# A nanobody against a MORN repeat protein

A surface that mixes aromatic rings with charges of both signs poses a chemical problem: a partner must cover the rings while compensating any polar group it takes away from water. The target here, a MORN repeat variant from Mucilaginibacter (possibly a single domain), offers such a surface across its strands and adjoining loops.

Target sequence: MKFIYTTFLIFVYCNSFGQKIPDYGLHKVRITDTDRTILAEIIPVNSNPDVQSTLTYYWYATNKVHTLQGGFSGRLLNGAYIETYLNHNNRTQGTFKKGLKDGTWKDWDEHGNLIQVVNWRNGIRSGIFSFFNPDGSLKESGEYRKNELDGPVVFHESRDSSRKIYYNNGKALEGKPRSLFDKVNIFKKKPKPGKGHA

Starting nanobody: QVQLVESGGGLVQPGGSLRLSCAASGFPIGHYAVGWYRQAPGKQRELVARFAEYRPPKYADSVKGRFTISGDNAKNTVYLQMNSLKPEDTAVYYCNAGDRGEPGDDPGGEYWGQGTQVTVSS

Computed backbone of the complex, before any changes:
Amino acid sequence: MKFIYTTFLIFVYCNSFGQKIPDYGLHKVRITDTDRTILAEIIPVNSNPDVQSTLTYYWYATNKVHTLQGGFSGRLLNGAYIETYLNHNNRTQGTFKKGLKDGTWKDWDEHGNLIQVVNWRNGIRSGIFSFFNPDGSLKESGEYRKNELDGPVVFHESRDSSRKIYYNNGKALEGKPRSLFDKVNIFKKKPKPGKGHA
Amino acid sequence: QVQLVESGGGLVQPGGSLRLSCAASGFPIGHYAVGWYRQAPGKQRELVARFAEYRPPKYADSVKGRFTISGDNAKNTVYLQMNSLKPEDTAVYYCNAGDRGEPGDDPGGEYWGQGTQVTVSS
């Protein structure tokens, strides 16, 4: 604790500086469109982050959410993003960081069925994805690495039938990649006929 | 690595029909929102139709009721059926695959085709 007039001025500045302006939704927007309602958070202060030419940015301007690869011309989306259908069912939920999709993104159909879950990191598809049939059963799953499919993608054709397509850096392979575990047959599912690998 | 290839353009008489195809390679097209955009000489590129499997398709007002967008994940292809064609539909048509962000009118997509010419004249 300081004991002189300089300490007193620091206390006054610290008191003023220590009280952040409350966020009463000044950085939140509500957009009602013909087919949906959007609740989104926007960047508190216009800043110009380093823009990457290959990434898709989301920003707010003129009561609309805009998208552009490699640029923006408004307030970047930042924080929670929620869309609902006009019947109030969930449509889309996710998070933006400085205009870029980040974290887990979920999409529903108009009837309230979860249709997909996709993971993002700094505007790049990264991690597990799952697509669902309207009855809630798994339709397709796999993993993205740096926006590209990597590893097995599983397609569920029925309760007892599935097939795999293996990807390396977004390119489909003509069969299951060999691994040490395939030689010991521990958790191997049978490959579907016609993949071209013996 | 990633490509979109349009086909099915050509010369057609007014009132005729064409079916455009957009075949994707290097990624599953069902993981994206796919749209058709068009650009006539001296005009800005405009949305024609946009499709994502789990949402109603979006159409430009000028083509509603005449054009239909659809997809075939097994063929990794999206189609634009164009009926009752008019001279004002003359343009280069581009396929676009992008994120499912809204509004879908903005051309924020990651992948573009090279375009296919559609000419409607007698």

Residues are numbered sequentially along each chain, not by an antibody scheme. All structures and binding effects here are computed, and none has been checked by experiment. Each mutant is compared with the baseline, the best design so far, and every change is made in the binder.

## Histidine at 32, arginine at 102

Once histidine is in place of Tyr32 and arginine in place of Glu102, predicted affinity is lower. Tyr32, in CDR1, rests against the target's Arg125, whereas histidine finds no stable partner. In CDR3, Arg102 reaches the target's Tyr58, improving on the glutamate's marginal contact, but binder Asp106 loses its hydrogen bond to target His66. Either change could be responsible.

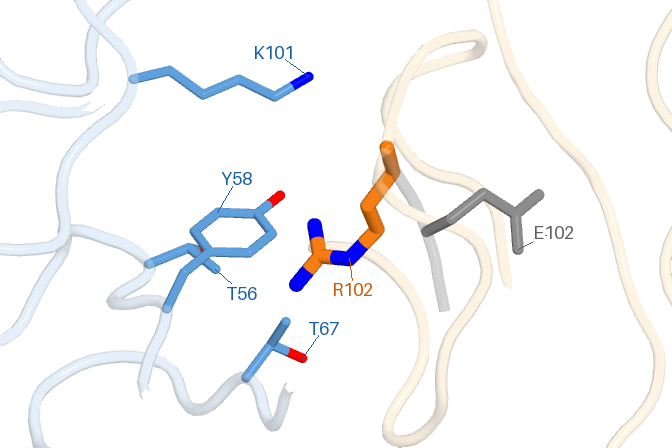
Arginine in place of Glu102 near target Tyr58 and Thr67, with the old binder laid onto the new pose (old side chain gray, new orange, target blue). Here and below, any dashes link polar atoms that lie close in one sampled model; the discussion ignores those that don't recur across predictions.

## Tryptophan at 53, lysine at 54

Tryptophan in place of Glu53 with lysine in place of Tyr54 leaves a large predicted advantage with the baseline. The original CDR2 pair forms a salt bridge to the target's Lys139 and packs against its Ile115. The mutant cannot be placed reliably on the target, so its contacts are unknown. Replacing an acid with a base near Lys139 may be unfavorable.

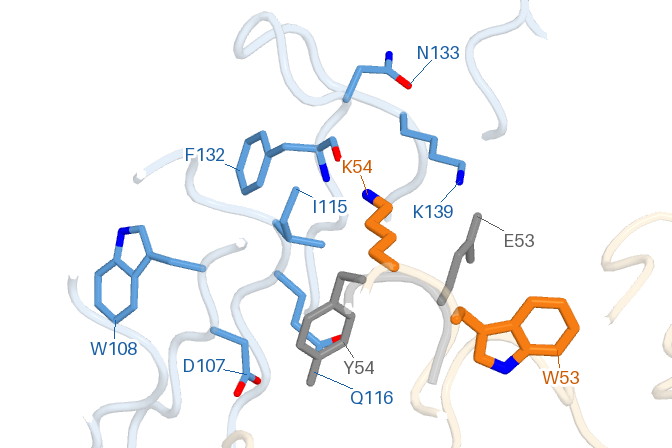
Trp53 and Lys54 laid onto the earlier pose, near target Ile115 and Lys139.

## Glycine at 102

What glycine in place of Glu102 produces is tighter predicted binding, and this mutant becomes the baseline. The glutamate only grazes the target's Arg36 and Thr67; glycine makes similarly light contact, extending to Tyr81, Glu83 and Trp105. Binder Asp106 again loses its bond to target His66. Removing a poorly paired charge, or freeing the backbone, may help CDR3 settle.

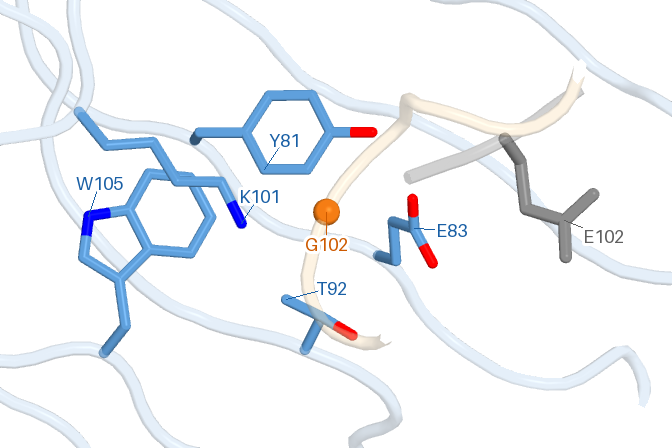
Glycine in place of Glu102 near target Tyr81, Glu83 and Trp105, with the old binder laid onto the new pose.

## Tyrosine at 55, histidine at 56

With tyrosine in place of Arg55 and histidine in place of Pro56, the binder is predicted to underperform the baseline. Arg55, in CDR2, forms a salt bridge with the target's Asp107 and hydrogen bonds with Thr92 and the Arg91 backbone. Tyrosine merely brushes Asp107, and histidine gives up the proline's packing against target Glu110. The lost polar network is a plausible cause.

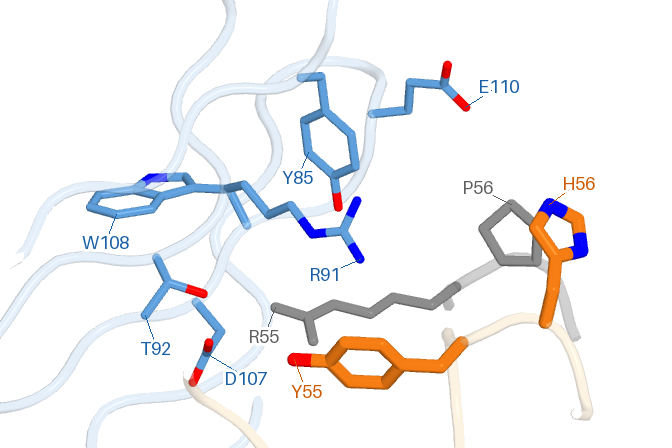
Tyr55 and His56 near target Arg91, Thr92, Asp107 and Glu110.

## Phenylalanine at 32, arginine at 101

Phenylalanine in place of Tyr32 and arginine in place of Gly101 yield a binder expected to grip less firmly. Phe32 still lies against the target's Arg125. Arg101, in CDR3, gains a salt bridge to target Glu83, but forfeits the glycine's backbone hydrogen bond to target Lys101 and brings a positive charge near that lysine. Repulsion may offset the new pairing.

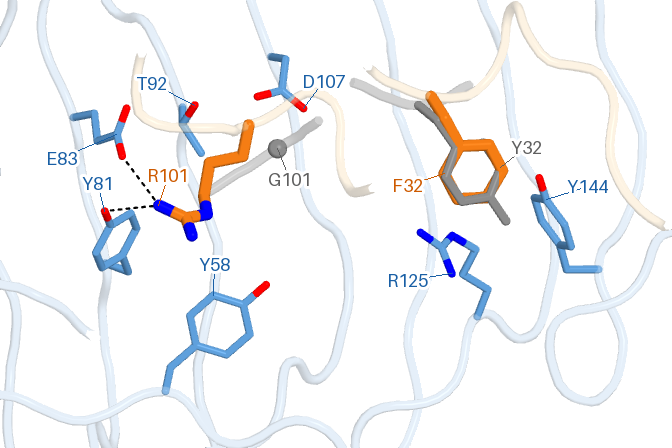
Arg101 and Phe32 with target Glu83, Thr92 and Arg125.

## Valine at 101

With valine in place of Gly101, computed affinity is essentially unchanged, and glycine stays. Valine trades the backbone bond to target Lys101 for packing on Thr92 and Trp105. Nearby, binder Asp99 gains a hydrogen bond to target Tyr58, while binder Pro103 leaves Tyr58 and Tyr81. Gains and losses seem to cancel.

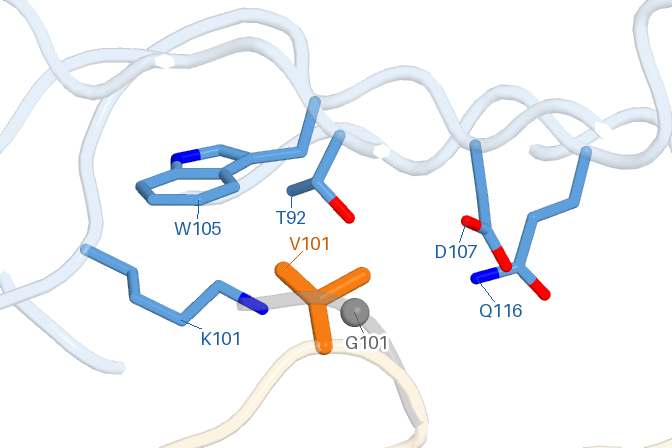
Valine in place of Gly101 beside target Thr92, Lys101 and Trp105.

## Tyrosine at 31 and 103

Tyrosine in place of both His31 and Pro103 gives the baseline a wide predicted advantage. His31, in CDR1, packs against the target's Phe129 and Phe131 and hydrogen-bonds to Glu140 and Tyr144; tyrosine keeps much of this but loses the Tyr144 bond. Pro103 nestles among target Tyr58, Val65, Tyr81 and Phe96, whereas Tyr103 makes only a backbone bond to Arg36. The binder shifts position, suggesting that at least one larger ring fits poorly.

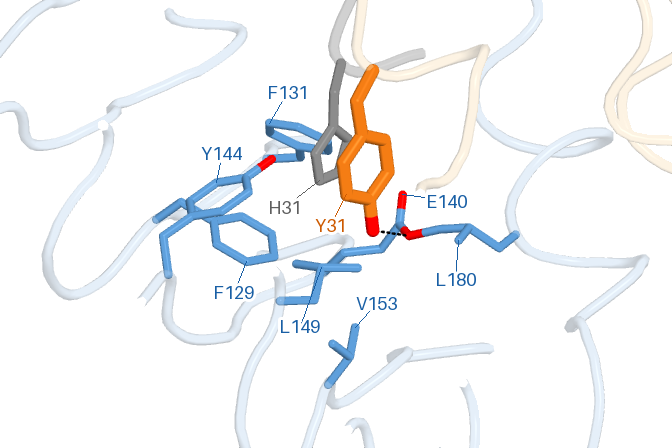
Tyrosine in place of His31 near target Phe129, Phe131, Glu140 and Tyr144.

## Lysine at 102, aspartate at 103

Lysine in place of Gly102 and aspartate in place of Pro103 produce weaker modeled binding. The lysine has no lasting partner, and the aspartate only skims the target's Arg36. The proline's aromatic contacts disappear, probably because a carboxylate is better off in water than among those rings.

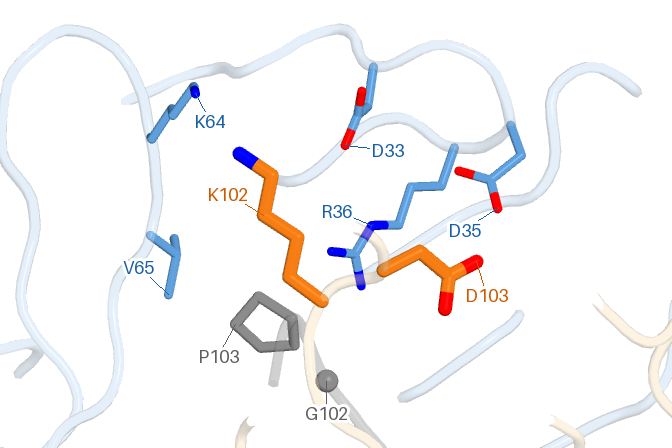
Lys102 and Asp103 near target Asp35, Arg36 and Val65, with the old binder laid onto the new pose.

## Leucine at 28, tryptophan at 32

With leucine in place of Pro28 and tryptophan in place of Tyr32, the binder appears in the model to match the baseline, and neither change is kept. Leucine preserves the proline's contact with target Leu149 and adds Phe155. Tryptophan stays against target Arg125 and adds a hydrogen bond to Tyr144. The extra contacts do not explain the tie.

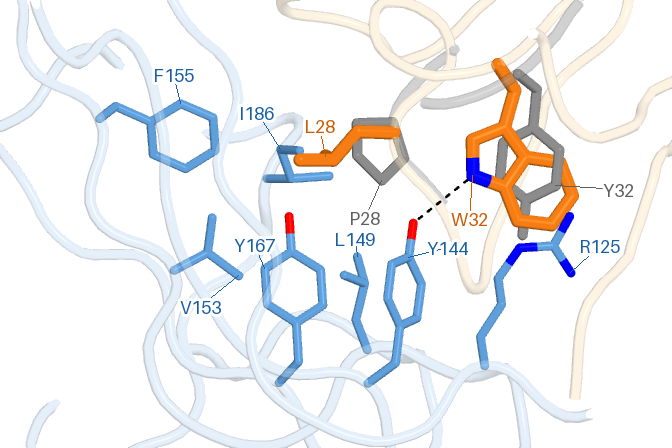
Leu28 and Trp32 with target Arg125, Tyr144, Leu149 and Phe155.

## Phenylalanine at 32, lysine at 55

Phenylalanine in place of Tyr32 and lysine in place of Arg55 yield a binder predicted to grip about as firmly, so the baseline stands. Phe32 now makes only slight contact with target Arg125. Lysine drops the arginine's hydrogen bonds but retains the salt bridge to target Asp107, suggesting that charge is what matters most at 55.

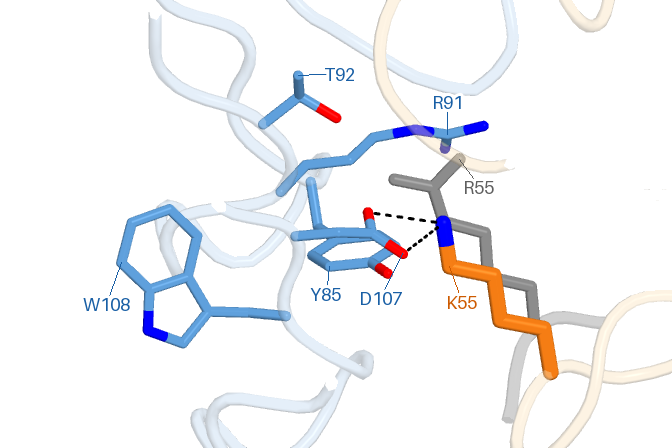
Lysine in place of Arg55 near target Arg91, Thr92 and Asp107.

## Glycine at 54

Once glycine is in place of Tyr54, predicted affinity stays about level, and the change is set aside. In this baseline the tyrosine packs against the target's Ile115 and Pro134 and hydrogen-bonds to Lys139. Glycine makes only glancing contacts, so the ring apparently contributes little overall.

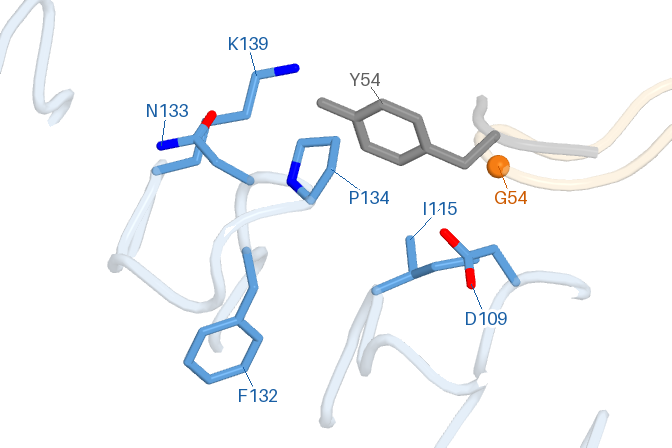
Glycine in place of Tyr54 near target Ile115, Pro134 and Lys139.

## Valine at 30 and 55

For valine in place of both Gly30 and Arg55, the predicted comparison strongly favors the baseline. Val30, in CDR1, remains as peripheral to target Phe131 as the glycine. Val55 loses all stable contact, including the salt bridge to target Asp107. Short and uncharged where arginine is long and cationic, it is the likelier cause.

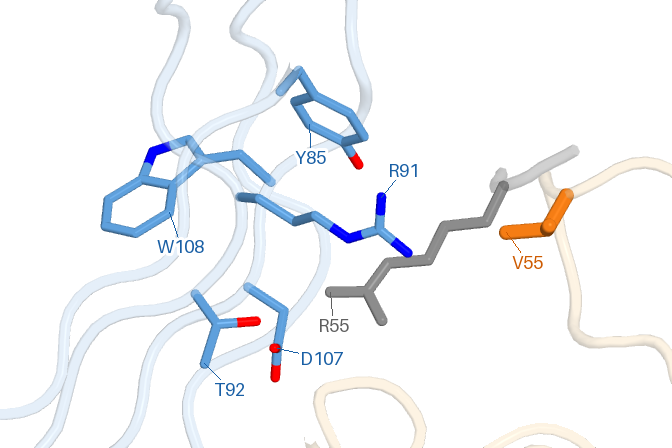
Valine in place of Arg55 near target Arg91, Thr92 and Asp107.

## Aspartate at 53 and 110

Aspartate in place of both Glu53 and Glu110 leaves computed binding essentially unaltered, and the glutamates remain. Asp53 still pairs with the target's Lys139, and Asp110, in CDR3, with its Arg125. The flexible basic partners can presumably accommodate the shorter acids.

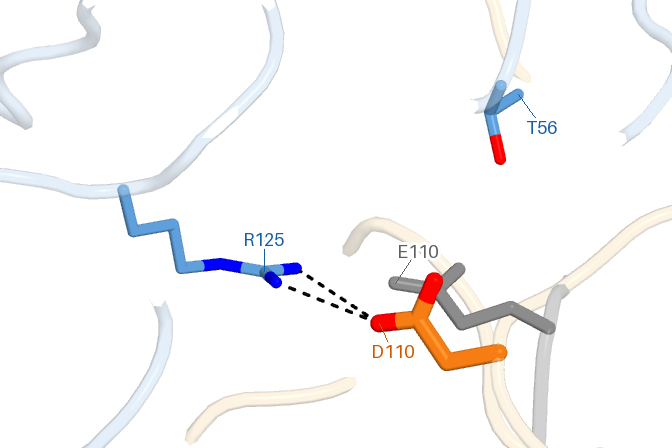
Aspartate in place of binder Glu110 near target Thr56 and Arg125.

## Glutamate at 31

With glutamate in place of His31, the binder is predicted to fall far short of the baseline. The packing against target Phe129 and Phe131 and the hydrogen bonds to Glu140 and Tyr144 all vanish, leaving a carboxylate close to the negative Glu140. This lone change identifies 31 as a sensitive position, probably through both lost fit and repulsion.

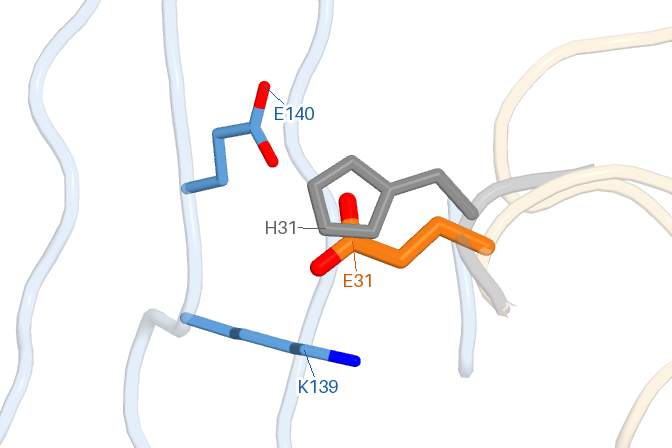
Glutamate in place of His31 near target Lys139 and Glu140, with the old binder laid onto the new pose.

## Arginine at 30 and 54

Arginine in place of both Gly30 and Tyr54 yields a binder expected to grip more firmly, and it becomes the baseline. Where glycine hardly reaches the target, Arg30 forms a salt bridge with Glu140 and packs against Phe155. Arg54 keeps the tyrosine's packing on target Ile115 and Pro134, but exchanges the Lys139 bond for a salt bridge to Asp109 and hydrogen bonds to the backbone of Asn113, Leu114 and Phe132. A guanidinium group suits such clustered oxygen atoms, though the credit cannot be divided between the changes.

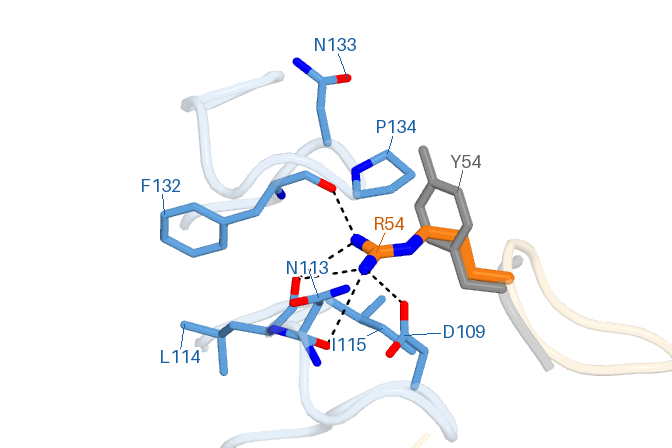
Arginine in place of Tyr54 among target Asp109, Asn113, Leu114 and Phe132.

## Isoleucine at 31, tryptophan at 54

Once isoleucine is in place of His31 and tryptophan in place of Arg54, predicted affinity is much lower. Isoleucine retains only the contact with target Phe131 and has no side-chain group for hydrogen bonding. Tryptophan lies against target Asp107, Asp109 and Ile115 without the arginine's salt bridge or backbone bonds. Nonpolar bulk seems a poor substitute for these polar interactions.

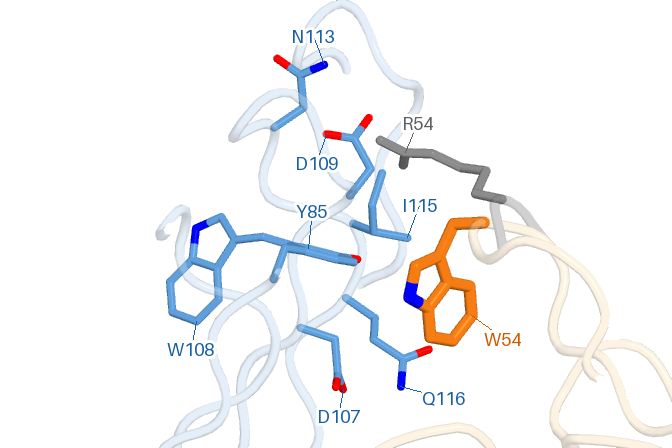
Tryptophan in place of Arg54 near target Asp107, Asp109 and Ile115.

## Leucine at 107, histidine at 110

Leucine in place of Pro107 with histidine in place of Glu110 gives the mutant the predicted advantage, and it becomes the baseline. In CDR3, the proline touches only target Thr67, while leucine also covers Tyr58 and Val65. His110 abandons the salt bridge to target Arg125 and rests against Gln69, and binder Asp99 loses its bridge to target Lys101. Broader hydrophobic packing may outweigh these losses, but neither change is tested alone.

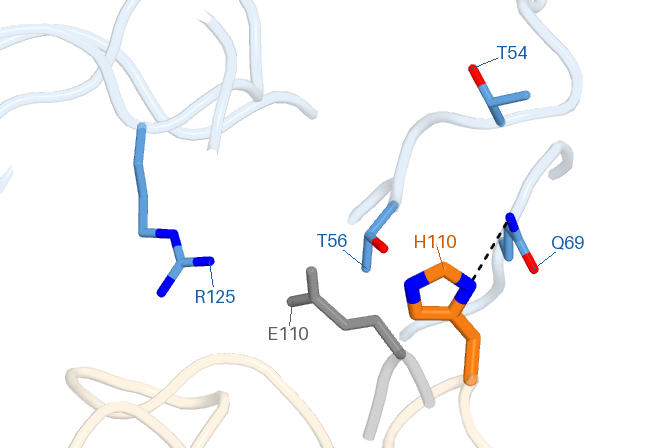
Histidine in place of binder Glu110 near target Gln69 and Arg125.

## Leucine at 54, methionine at 55

What leucine in place of Arg54 and methionine in place of Arg55 produce is weaker predicted binding. Both still pack against the target's Ile115, but the salt bridges to Asp109 and Asp107 and the surrounding hydrogen bonds are gone. Binder Asp99 regains its bridge to target Lys101, apparently too little to compensate.

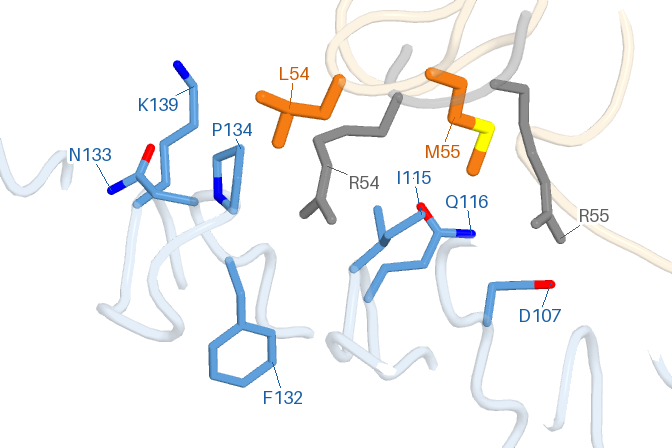
Leu54 and Met55 near target Asp107, Ile115 and Lys139.

## The resulting complex

The best design carries Arg30, Arg54, Gly102, Leu107 and His110. It is predicted to bind far better than the starting nanobody, and its interface is modeled with confidence.

Final sequence: QVQLVESGGGLVQPGGSLRLSCAASGFPIRHYAVGWYRQAPGKQRELVARFAERRPPKYADSVKGRFTISGDNAKNTVYLQMNSLKPEDTAVYYCNAGDRGGPGDDLGGHYWGQGTQVTVSS

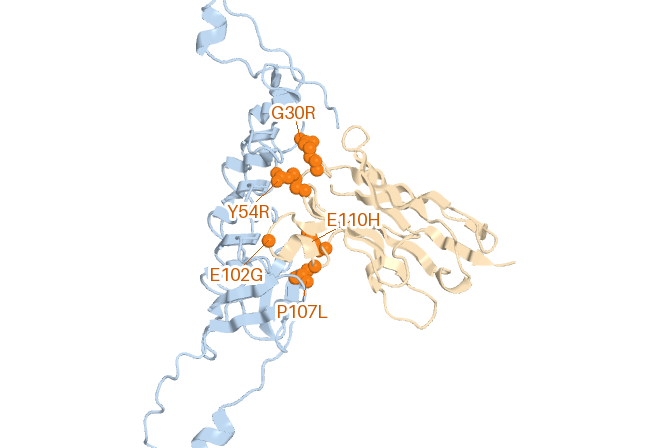
The final complex, with the target pale blue, the binder pale orange and the changed side chains as orange spheres.

## What this target wants

In CDR1, the predictions favor histidine at 31, where a compact ring can meet the target's Phe129 and Phe131 while hydrogen-bonding to Glu140 and Tyr144. Every mutant replacing it fares much worse, although only glutamate is tested alone. Arginine at 30 pairs with the same Glu140, and position 32 accepts tyrosine, phenylalanine or tryptophan.

In CDR2, they favor an acid at 53 for the target's Lys139, arginine at 54 for Asp109 and the nearby backbone, and arginine or lysine at 55 for Asp107. Charge alone is no guarantee: the mutant combining Lys54 with Trp53 does very poorly.

In CDR3, they favor glycine or valine at 101, glycine at 102, and proline at 103 and leucine at 107 against the nonpolar patch around target Tyr58. Position 110 can forgo its salt bridge, at least alongside Leu107.

The predictions argue against an acid at 31, uncharged residues at 55 and long charged side chains at 101 to 102, and against displacing Pro103, though much of this evidence comes from paired changes. Additional contacts alone do not reliably improve predicted binding; their chemistry has to suit the neighboring target groups.